Researcher: The most distinctive feature of this site is a phenylalanine lying among arginines on the transcriptional repressor NrdR. I have a small helical binder aimed at it, and these are the two chains.
Target, NrdR: MYCPFCQHGHSRVIDSRVIEAGSAIRRRRECSQCQGRFTTIEKAVLLVLKRNGVTEPFSREKVVTGVRRACQGRDVSDDSLKRLAQQVEETVRSSGSSQVRANDIGLAILDPLRELDEVAYLRFASVYKSFESADDFEKEIRLMRRQSREKQVQQG
Starting binder: MSEALREAREVLNSGKSISAEEYLRRLREIGRKYPEEVRRVAKERARRQAEKVKGEDDPRAEHYASVKRALEKDGELSDDKLVMLLIFLLSNQ

The two are predicted to dock like this:
């Protein structure tokens, strides 16, 4: 790997750490020519297949942006949205695929968003599940309440 | 600004004390109170939002198209569709 300071082709790894719950490796490197130290991050590739057939790298920033719209007018912090986006990435990567559809990302948002703010959840779900009437919202609320009862029984 | 949207924003901004059921109930009341205003504002907003995502791969594009179709077909909107339109307006401010 080329040194970012002097472009020498040789460096040595002086430290390695597993980060992001095992999904990435952070390495500290030292250039053999200039002794400059720099950090690299190694991640498994995760691509998102868009509806137009184009692929792009997964982006936590795009997840935050998409969810922020549903949270407009709600008391939800940026830190909460960043944590949600990290949970979404972990969920999507755990599927074992190196490529996912944009729809799979939306599905992965649903559970953490419901726990964060149920009104924001309904607004987001209405777009992602293409709700056409209040009956669709009412069905979604019944599902959400059923899941809450099941969670309480498991924890109780 | 429209009266319907102002009232809907007040419901949204009532904080986390409002349940999902109460949220829908309040929006249904607003939709019944201002049905023509909701239709008019939603029509303009859907047109504007559809223009903004034109040529982009935006997952919201199908939702905007669905809203446009709903507004073109019905002479009168059901209470259920008025709630959908209010949620659309609140989500696309």
């Amino acid at each position: 790997m080329y040194c970012p300071f002097c472009q020498h082709g040789h460096s040595r790894v002086i430290d390695s750490r597993v980060i992001e719950a095992g999904s990435a490796i952070r390495r500290r490197r030292e250039c053999s020519q200039c002794q400059g130290r720099f950090t690299t991050i190694e991640k498994a590739v995760l691509l998102v297949l868009k509806r137009n057939g184009v692929t792009e790298p997964f982006s936590r920033e795009k997840v935050v942006t998409g969810v922020r719209r549903a949270c407009q007018g709600r008391d939800v912090s940026d830190d909460s949205l960043k944590r949600l986006a990290q949970q979404v990435e972990e969920t999507v990567r755990s599927s074992g695929s190196s490529q996912v559809r944009a729809n799979d990302i939306g599905l992965a948002i649903l559970d953490p968003l419901r726990e964060l703010d149920e009104v924001a959840y309904l607004r987001f779900a209405s777009v992602y599940k293409s709700f056409e009437s209040a009956d669709d919202f009412e069905k979604e609320i019944r599902l959400m309440r059923r899941q809450s009862r099941e969670k309480q029984v498991q924890q109780g | 600004m429209s009266e319907a949207l102002r009232e809907a924003r007040e419901v949204l901004n009532s904080g986390k004390s409002i349940s999902a059921e109460e949220y829908l109930r309040r929006l249904r009341e607003i939709g019944r109170k201002y049905p023509e205003e909701v239709r008019r504002v939603a029509k303009e907003r859907a047109r504007r939002q559809a223009e903004k995502v034109k040529g982009e791969d935006d997952p919201r594009a199908e939702h905007y198209a669905s809203v446009k179709r709903a507004l073109e077909k019905d002479g009168e909107l059901s209470d259920d569709k008025l709630v959908m339109l209010l949620i659309f307006l609140l989500s696309n401010q």
Which contacts does the binder begin with?

Modeller: The target's phenylalanine is Phe137, and the binder's Leu24 (helix 2) and Ile87 (helix 5) both lie against it. Helix 2 also places Ala20 against the target's Glu118, Leu122 and Ile141, while Glu21 forms a salt bridge with the target's Arg145. Near the start of helix 4, a binder loop brings Asp57 to the target's Arg51 and Asn52. All of this, structures and rankings alike, comes from a prediction model; no assay has measured any binding.

Researcher: Start with the loop after helix 1. What does the mutation Lys16Ala do?

Modeller: It leaves the predicted ranking about where it was, so Lys16 stays. The lysine only grazes the target's Arg74, whereas Ala16 makes a hydrogen bond to Arg74 through its backbone. Lysine and arginine are both positive, so little attraction is probably lost with the side chain.

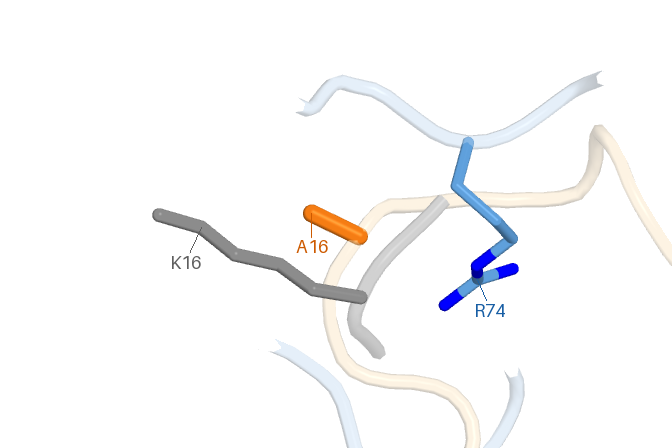
Lys16Ala beside the target's Arg74, with the old side chain in gray, the new one in orange and target residues in blue. Only one of the repeated predictions is pictured each time, with dashes for its possible hydrogen bonds; the description keeps to bonds found in a majority of the models.

Researcher: On helix 2, how does Ala20His fare?

Modeller: This variant ranks far lower than the best design so far, and Ala20 is kept. Alanine sits against the target's Glu118, Leu122 and Ile141. With His20 the model settles on no reliable placement, so there are no new contacts to interpret. Histidine is much larger than alanine, and the likely problem is room.

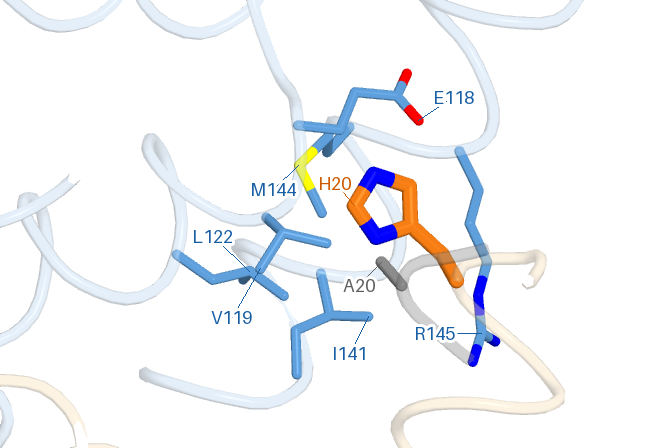
Ala20His near the target's Glu118, Leu122 and Ile141.

Researcher: And Ala61Asn, on helix 4?

Modeller: No real change in silico, and the design carried forward is still the starting one. Neither Ala61 nor Asn61 holds a steady contact with the target. The binder's Leu24 gains a contact with the target's Glu138, but the ranking doesn't respond. A side chain that meets nothing probably has little to contribute.

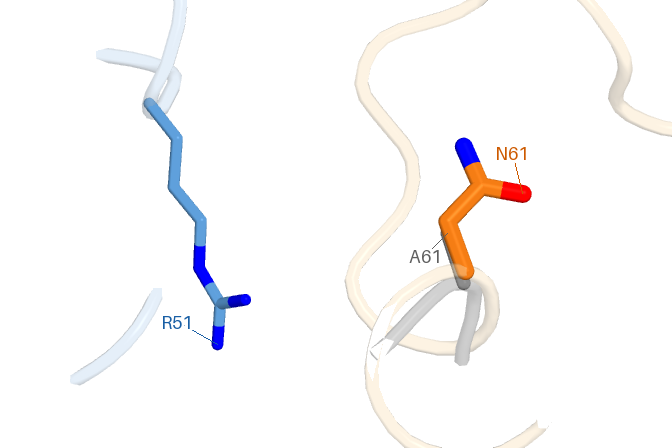
Ala61Asn, drawn with the target's Arg51.

Researcher: Asp57 is in the loop facing the target's Arg51. What if it becomes asparagine, Asp57Asn?

Modeller: The variant is predicted to bind about as well as the best design so far, which stays as it is. The Asp57 side chain hydrogen-bonds to the backbone of the target's Arg51 and rests against Asn52. Asn57 still lies against both residues. The two side chains are nearly the same size, which may be why losing the charge costs so little.

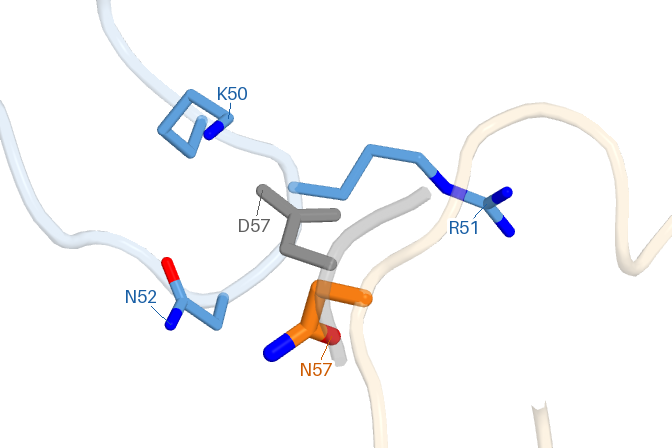
Asp57Asn near the target's Lys50, Arg51 and Asn52.

Researcher: Now helix 5, where Ile87 faces the phenylalanine. What about Ile87Thr?

Modeller: It is predicted to bind much more tightly and becomes the best design so far, so Thr87 is carried forward. Ile87 touches only the target's Phe137; Thr87 touches both Phe137 and Arg123. Elsewhere, the binder's Leu12 reaches the target's Gly73, Leu24 reaches Glu138 and Val83 reaches Phe137. Threonine is smaller and partly polar, which may suit a spot where an aromatic ring and an arginine meet.

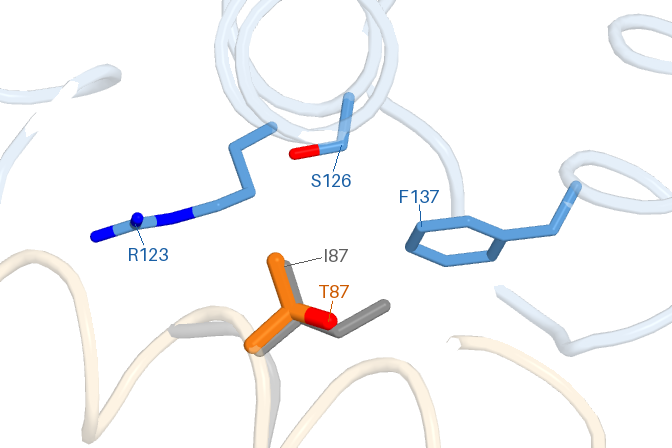
Ile87Thr near the target's Arg123, Ser126 and Phe137.

Researcher: With Thr87 in place, what does Met84Phe do on the same helix?

Modeller: It strongly impairs predicted binding, and Met84 remains. Methionine contacts the target's Glu132. Phe84 touches more, namely Phe131, Glu132 and Ser133, but the binder's Leu24 loses the target's Ile141. The added local contacts don't explain the drop; the stiffer, bulkier ring may disturb the fit around it.

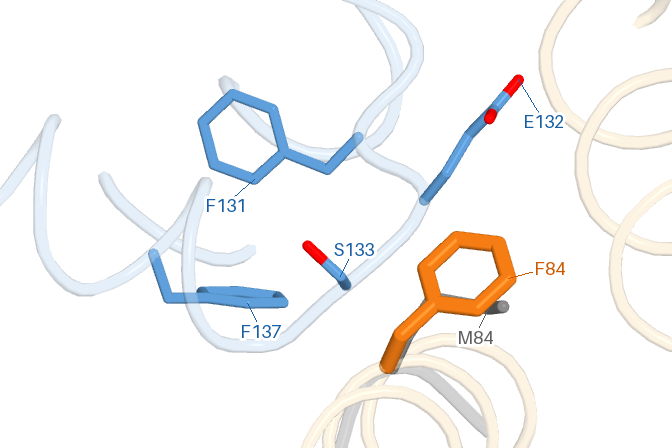
Met84Phe near the target's Phe131, Glu132, Ser133 and Phe137.

Researcher: Back to the loop, with a much larger change: Asp57Trp?

Modeller: This one underperforms badly in silico, so Asp57 stays. In the best design so far, Asp57 forms a salt bridge with the target's Arg51 and lies against Lys50 and Asn52. Trp57 leaves all three and instead meets Ala102 and Ile105, elsewhere on the target. Since asparagine was tolerated here without a charge, tryptophan's large hydrophobic ring is the likelier culprit.

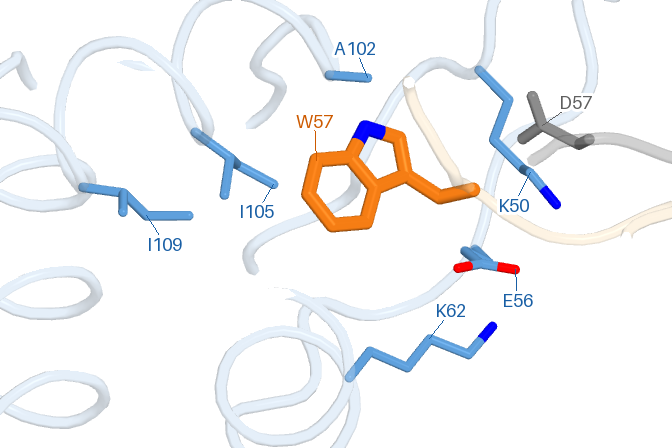
Asp57Trp, with the old binder laid onto the new pose, near the target's Lys50, Ala102 and Ile105.

Researcher: Histidine was large and polar at position 20. Does the smaller, greasy side chain of Ala20Val behave differently?

Modeller: It still ranks lower, plainly though not drastically, and alanine is retained. Ala20 makes a backbone hydrogen bond to the target's Glu118 and touches Leu122 and Ile141. Val20 touches Glu118 and Val119 instead, and the whole binder shifts. The binder's Ile18 and Ser78 gain hydrogen bonds to the target's Arg74 and Glu138, but Leu12 loses Gly73 and Glu21 loses Ile141. Even valine's modest extra bulk seems too much here.

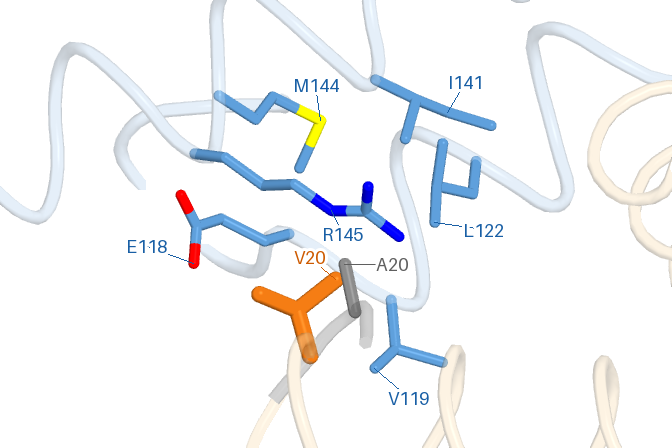
Ala20Val near the target's Glu118, Val119, Leu122 and Ile141.

Researcher: Next door on helix 2, what does Glu21Asn do?

Modeller: It is predicted to bind far more weakly, so Glu21 is kept. Glutamate forms a salt bridge with the target's Arg145 and rests against Ile141, despite lying close to the like-charged Glu118. Asn21 makes only slight contact with Arg145, Ser148 and Gln152, and the binder's Leu24 loses Phe137. Asparagine has no charge to pair with the arginine, which probably accounts for much of the loss.

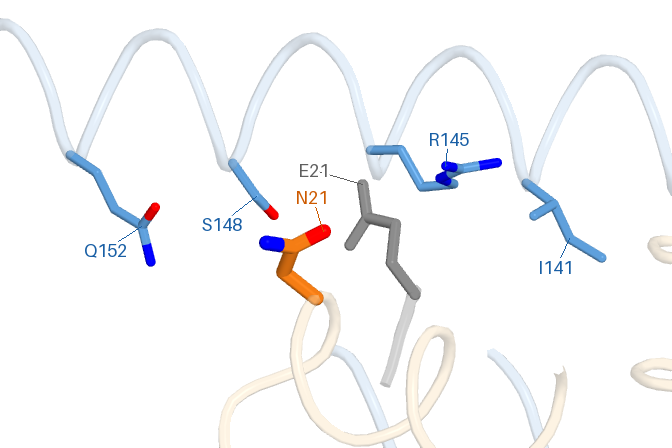
Glu21Asn near the target's Ile141, Arg145, Ser148 and Gln152.

Researcher: In the loop after helix 1, is there anything in Asn13Phe?

Modeller: The ranking hardly moves, and Asn13 stays. Asparagine lightly touches the target's Gly73, while Phe13 lies against both Gln72 and Gly73. Neither residue offers an aromatic ring much of a greasy surface, so the wider contact may be worth little.

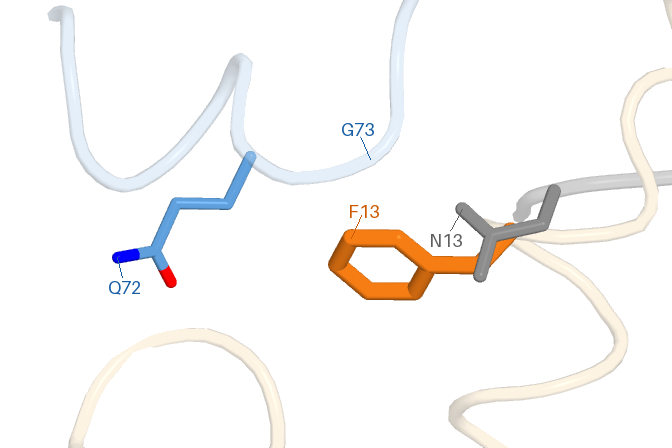
Asn13Phe near the target's Gln72 and Gly73.

Researcher: And Pro59Trp, in the loop by helix 4?

Modeller: It ranks level with the best design so far, which is left unchanged. Pro59 makes slight contact with the target's Arg51, whereas Trp59 lies against Phe124 and Val127. Those hydrophobic partners would normally suit tryptophan, so the contacts don't explain the absence of a gain.

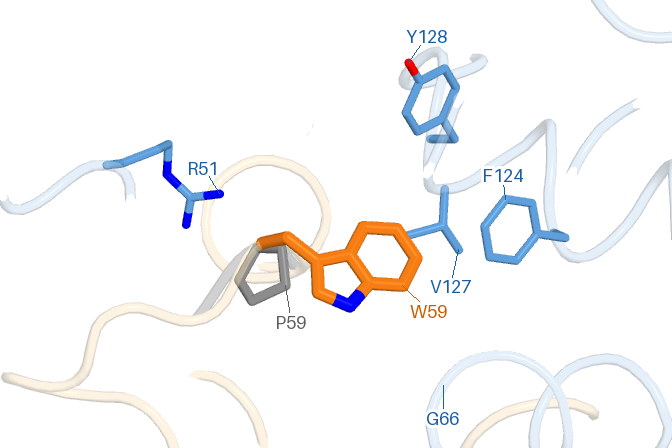
Pro59Trp near the target's Arg51, Phe124 and Val127.

Researcher: Toward the end of helix 5, what does Ser91Asp do?

Modeller: It outperforms the best design so far in silico, by a clear margin, and takes its place; Asp91 joins Thr87. Ser91 lightly touches the target's Arg69 and Arg123. Asp91 forms a salt bridge with Arg123 and a backbone hydrogen bond to Gln72, and the neighbouring Asn92 hydrogen-bonds to Arg69. The binder's Asp57 loses its salt bridge with Arg51, and Val83 loses Ala134. A negative charge facing arginines is the likely benefit.

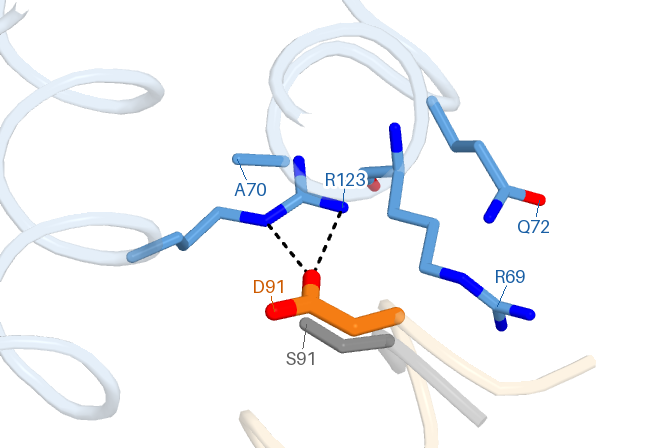
Ser91Asp near the target's Arg69, Ala70, Gln72 and Arg123.

Researcher: Arg28 on helix 2 has a salt bridge of its own. What happens with Arg28Ala?

Modeller: Almost nothing in the predicted ranking, and Arg28 stays. Arginine pairs with the target's Glu138; Ala28 has no steady contact, and Asp91 no longer lies against Arg123. This charge pair apparently adds little, unlike the one at Glu21.

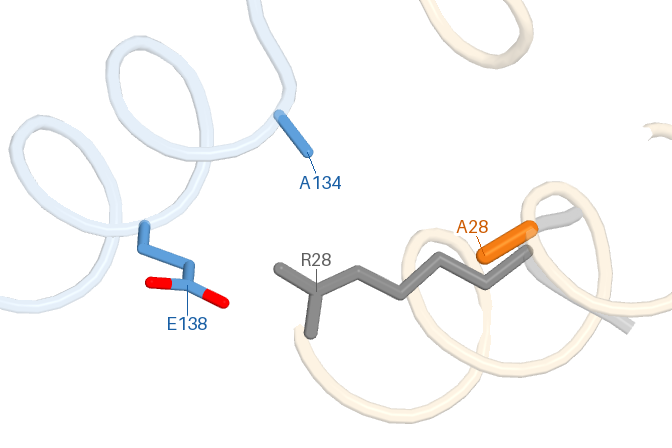
Arg28Ala near the target's Ala134 and Glu138.

Researcher: Position 20 lies near the target's Glu118. Might a positive charge help, as in Ala20Arg?

Modeller: This variant is predicted to bind far more weakly, and alanine holds its place. Ala20 makes its backbone hydrogen bond to Glu118 and touches Ile141; Arg20 gives no placement the model can trust. Its charge ought to suit Glu118, so size is the better explanation, in line with histidine and valine.

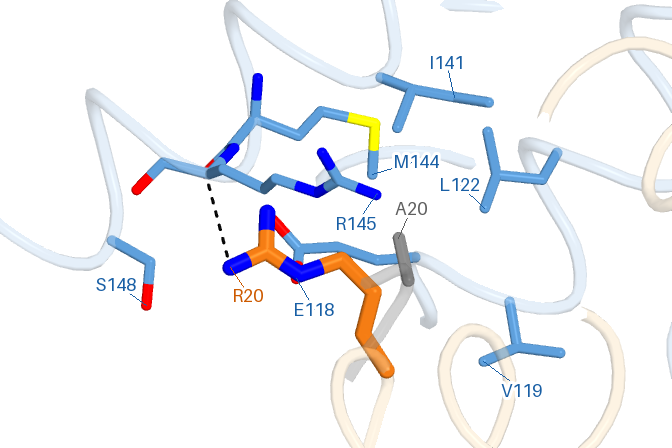
Ala20Arg near the target's Glu118, Leu122, Ile141 and Arg145.

Researcher: On helix 4, what does Tyr64Trp do?

Modeller: It is predicted to impair binding, by a plain margin, so Tyr64 is kept. Tyrosine slightly touches the target's Arg69, and Trp64 has no steady contact. The binder also loses two hydrogen bonds, Asp91 to Gln72 and Asn92 to Arg69. The bulkier tryptophan may be disturbing that neighbourhood.

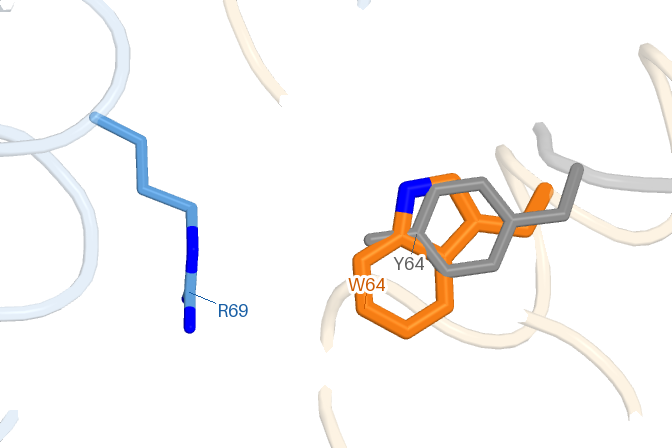
Tyr64Trp near the target's Arg69.

Researcher: Position 13 again, now with a charge: Asn13Asp?

Modeller: It neither gains nor loses noticeably in the predictions, and Asn13 remains. Both side chains touch the target's Gly73 only lightly. Glycine offers no charge for aspartate to pair with, which fits the flat result.

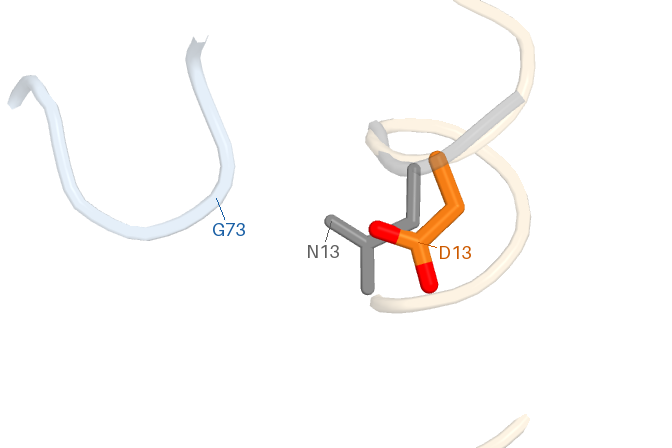
Asn13Asp near the target's Gly73.

Researcher: Which design comes out on top overall, then?

Modeller: The one carrying Ile87Thr and Ser91Asp, which ranks far higher than the starting binder.
Final binder: MSEALREAREVLNSGKSISAEEYLRRLREIGRKYPEEVRRVAKERARRQAEKVKGEDDPRAEHYASVKRALEKDGELSDDKLVMLLTFLLDNQ

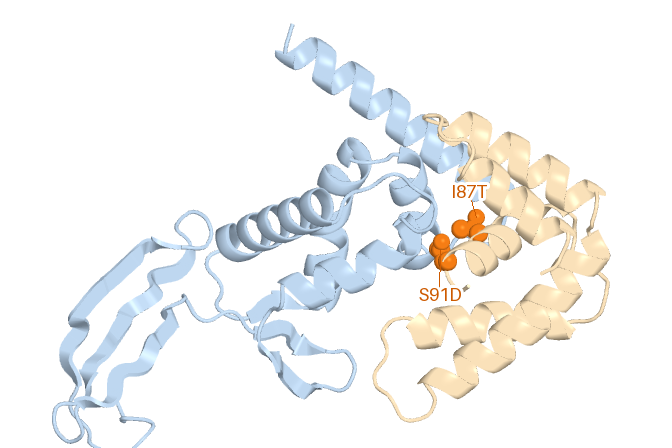
The whole final complex, with the target in pale blue, the binder in pale orange and the side chains that differ from the start as orange spheres.

Researcher: What does this target want from a binder?

Modeller: The predictions favor two helices working around Phe137. On helix 2, position 20 needs to stay small: valine, histidine and arginine all rank lower. Position 21 favors glutamate, which can pair with the target's Arg145. Leu24 supplies a hydrophobic contact with Phe137 and Ile141, though no substitute is tried there.

On helix 5, threonine is favored over isoleucine at position 87, beside Phe137 and Arg123, and aspartate over serine at position 91, where it can pair with Arg123. Phenylalanine is best avoided at position 84, as is tryptophan at position 64 on helix 4. In the loop, position 57 accepts aspartate or asparagine but not tryptophan.

The substitutions tried at positions 13, 16, 28, 59 and 61 hardly matter. So the advice is to put acids where they can meet Arg123 and Arg145, keep helix 2 slim at position 20, and not count on extra contacts alone: Phe84 gains some and still ranks far lower.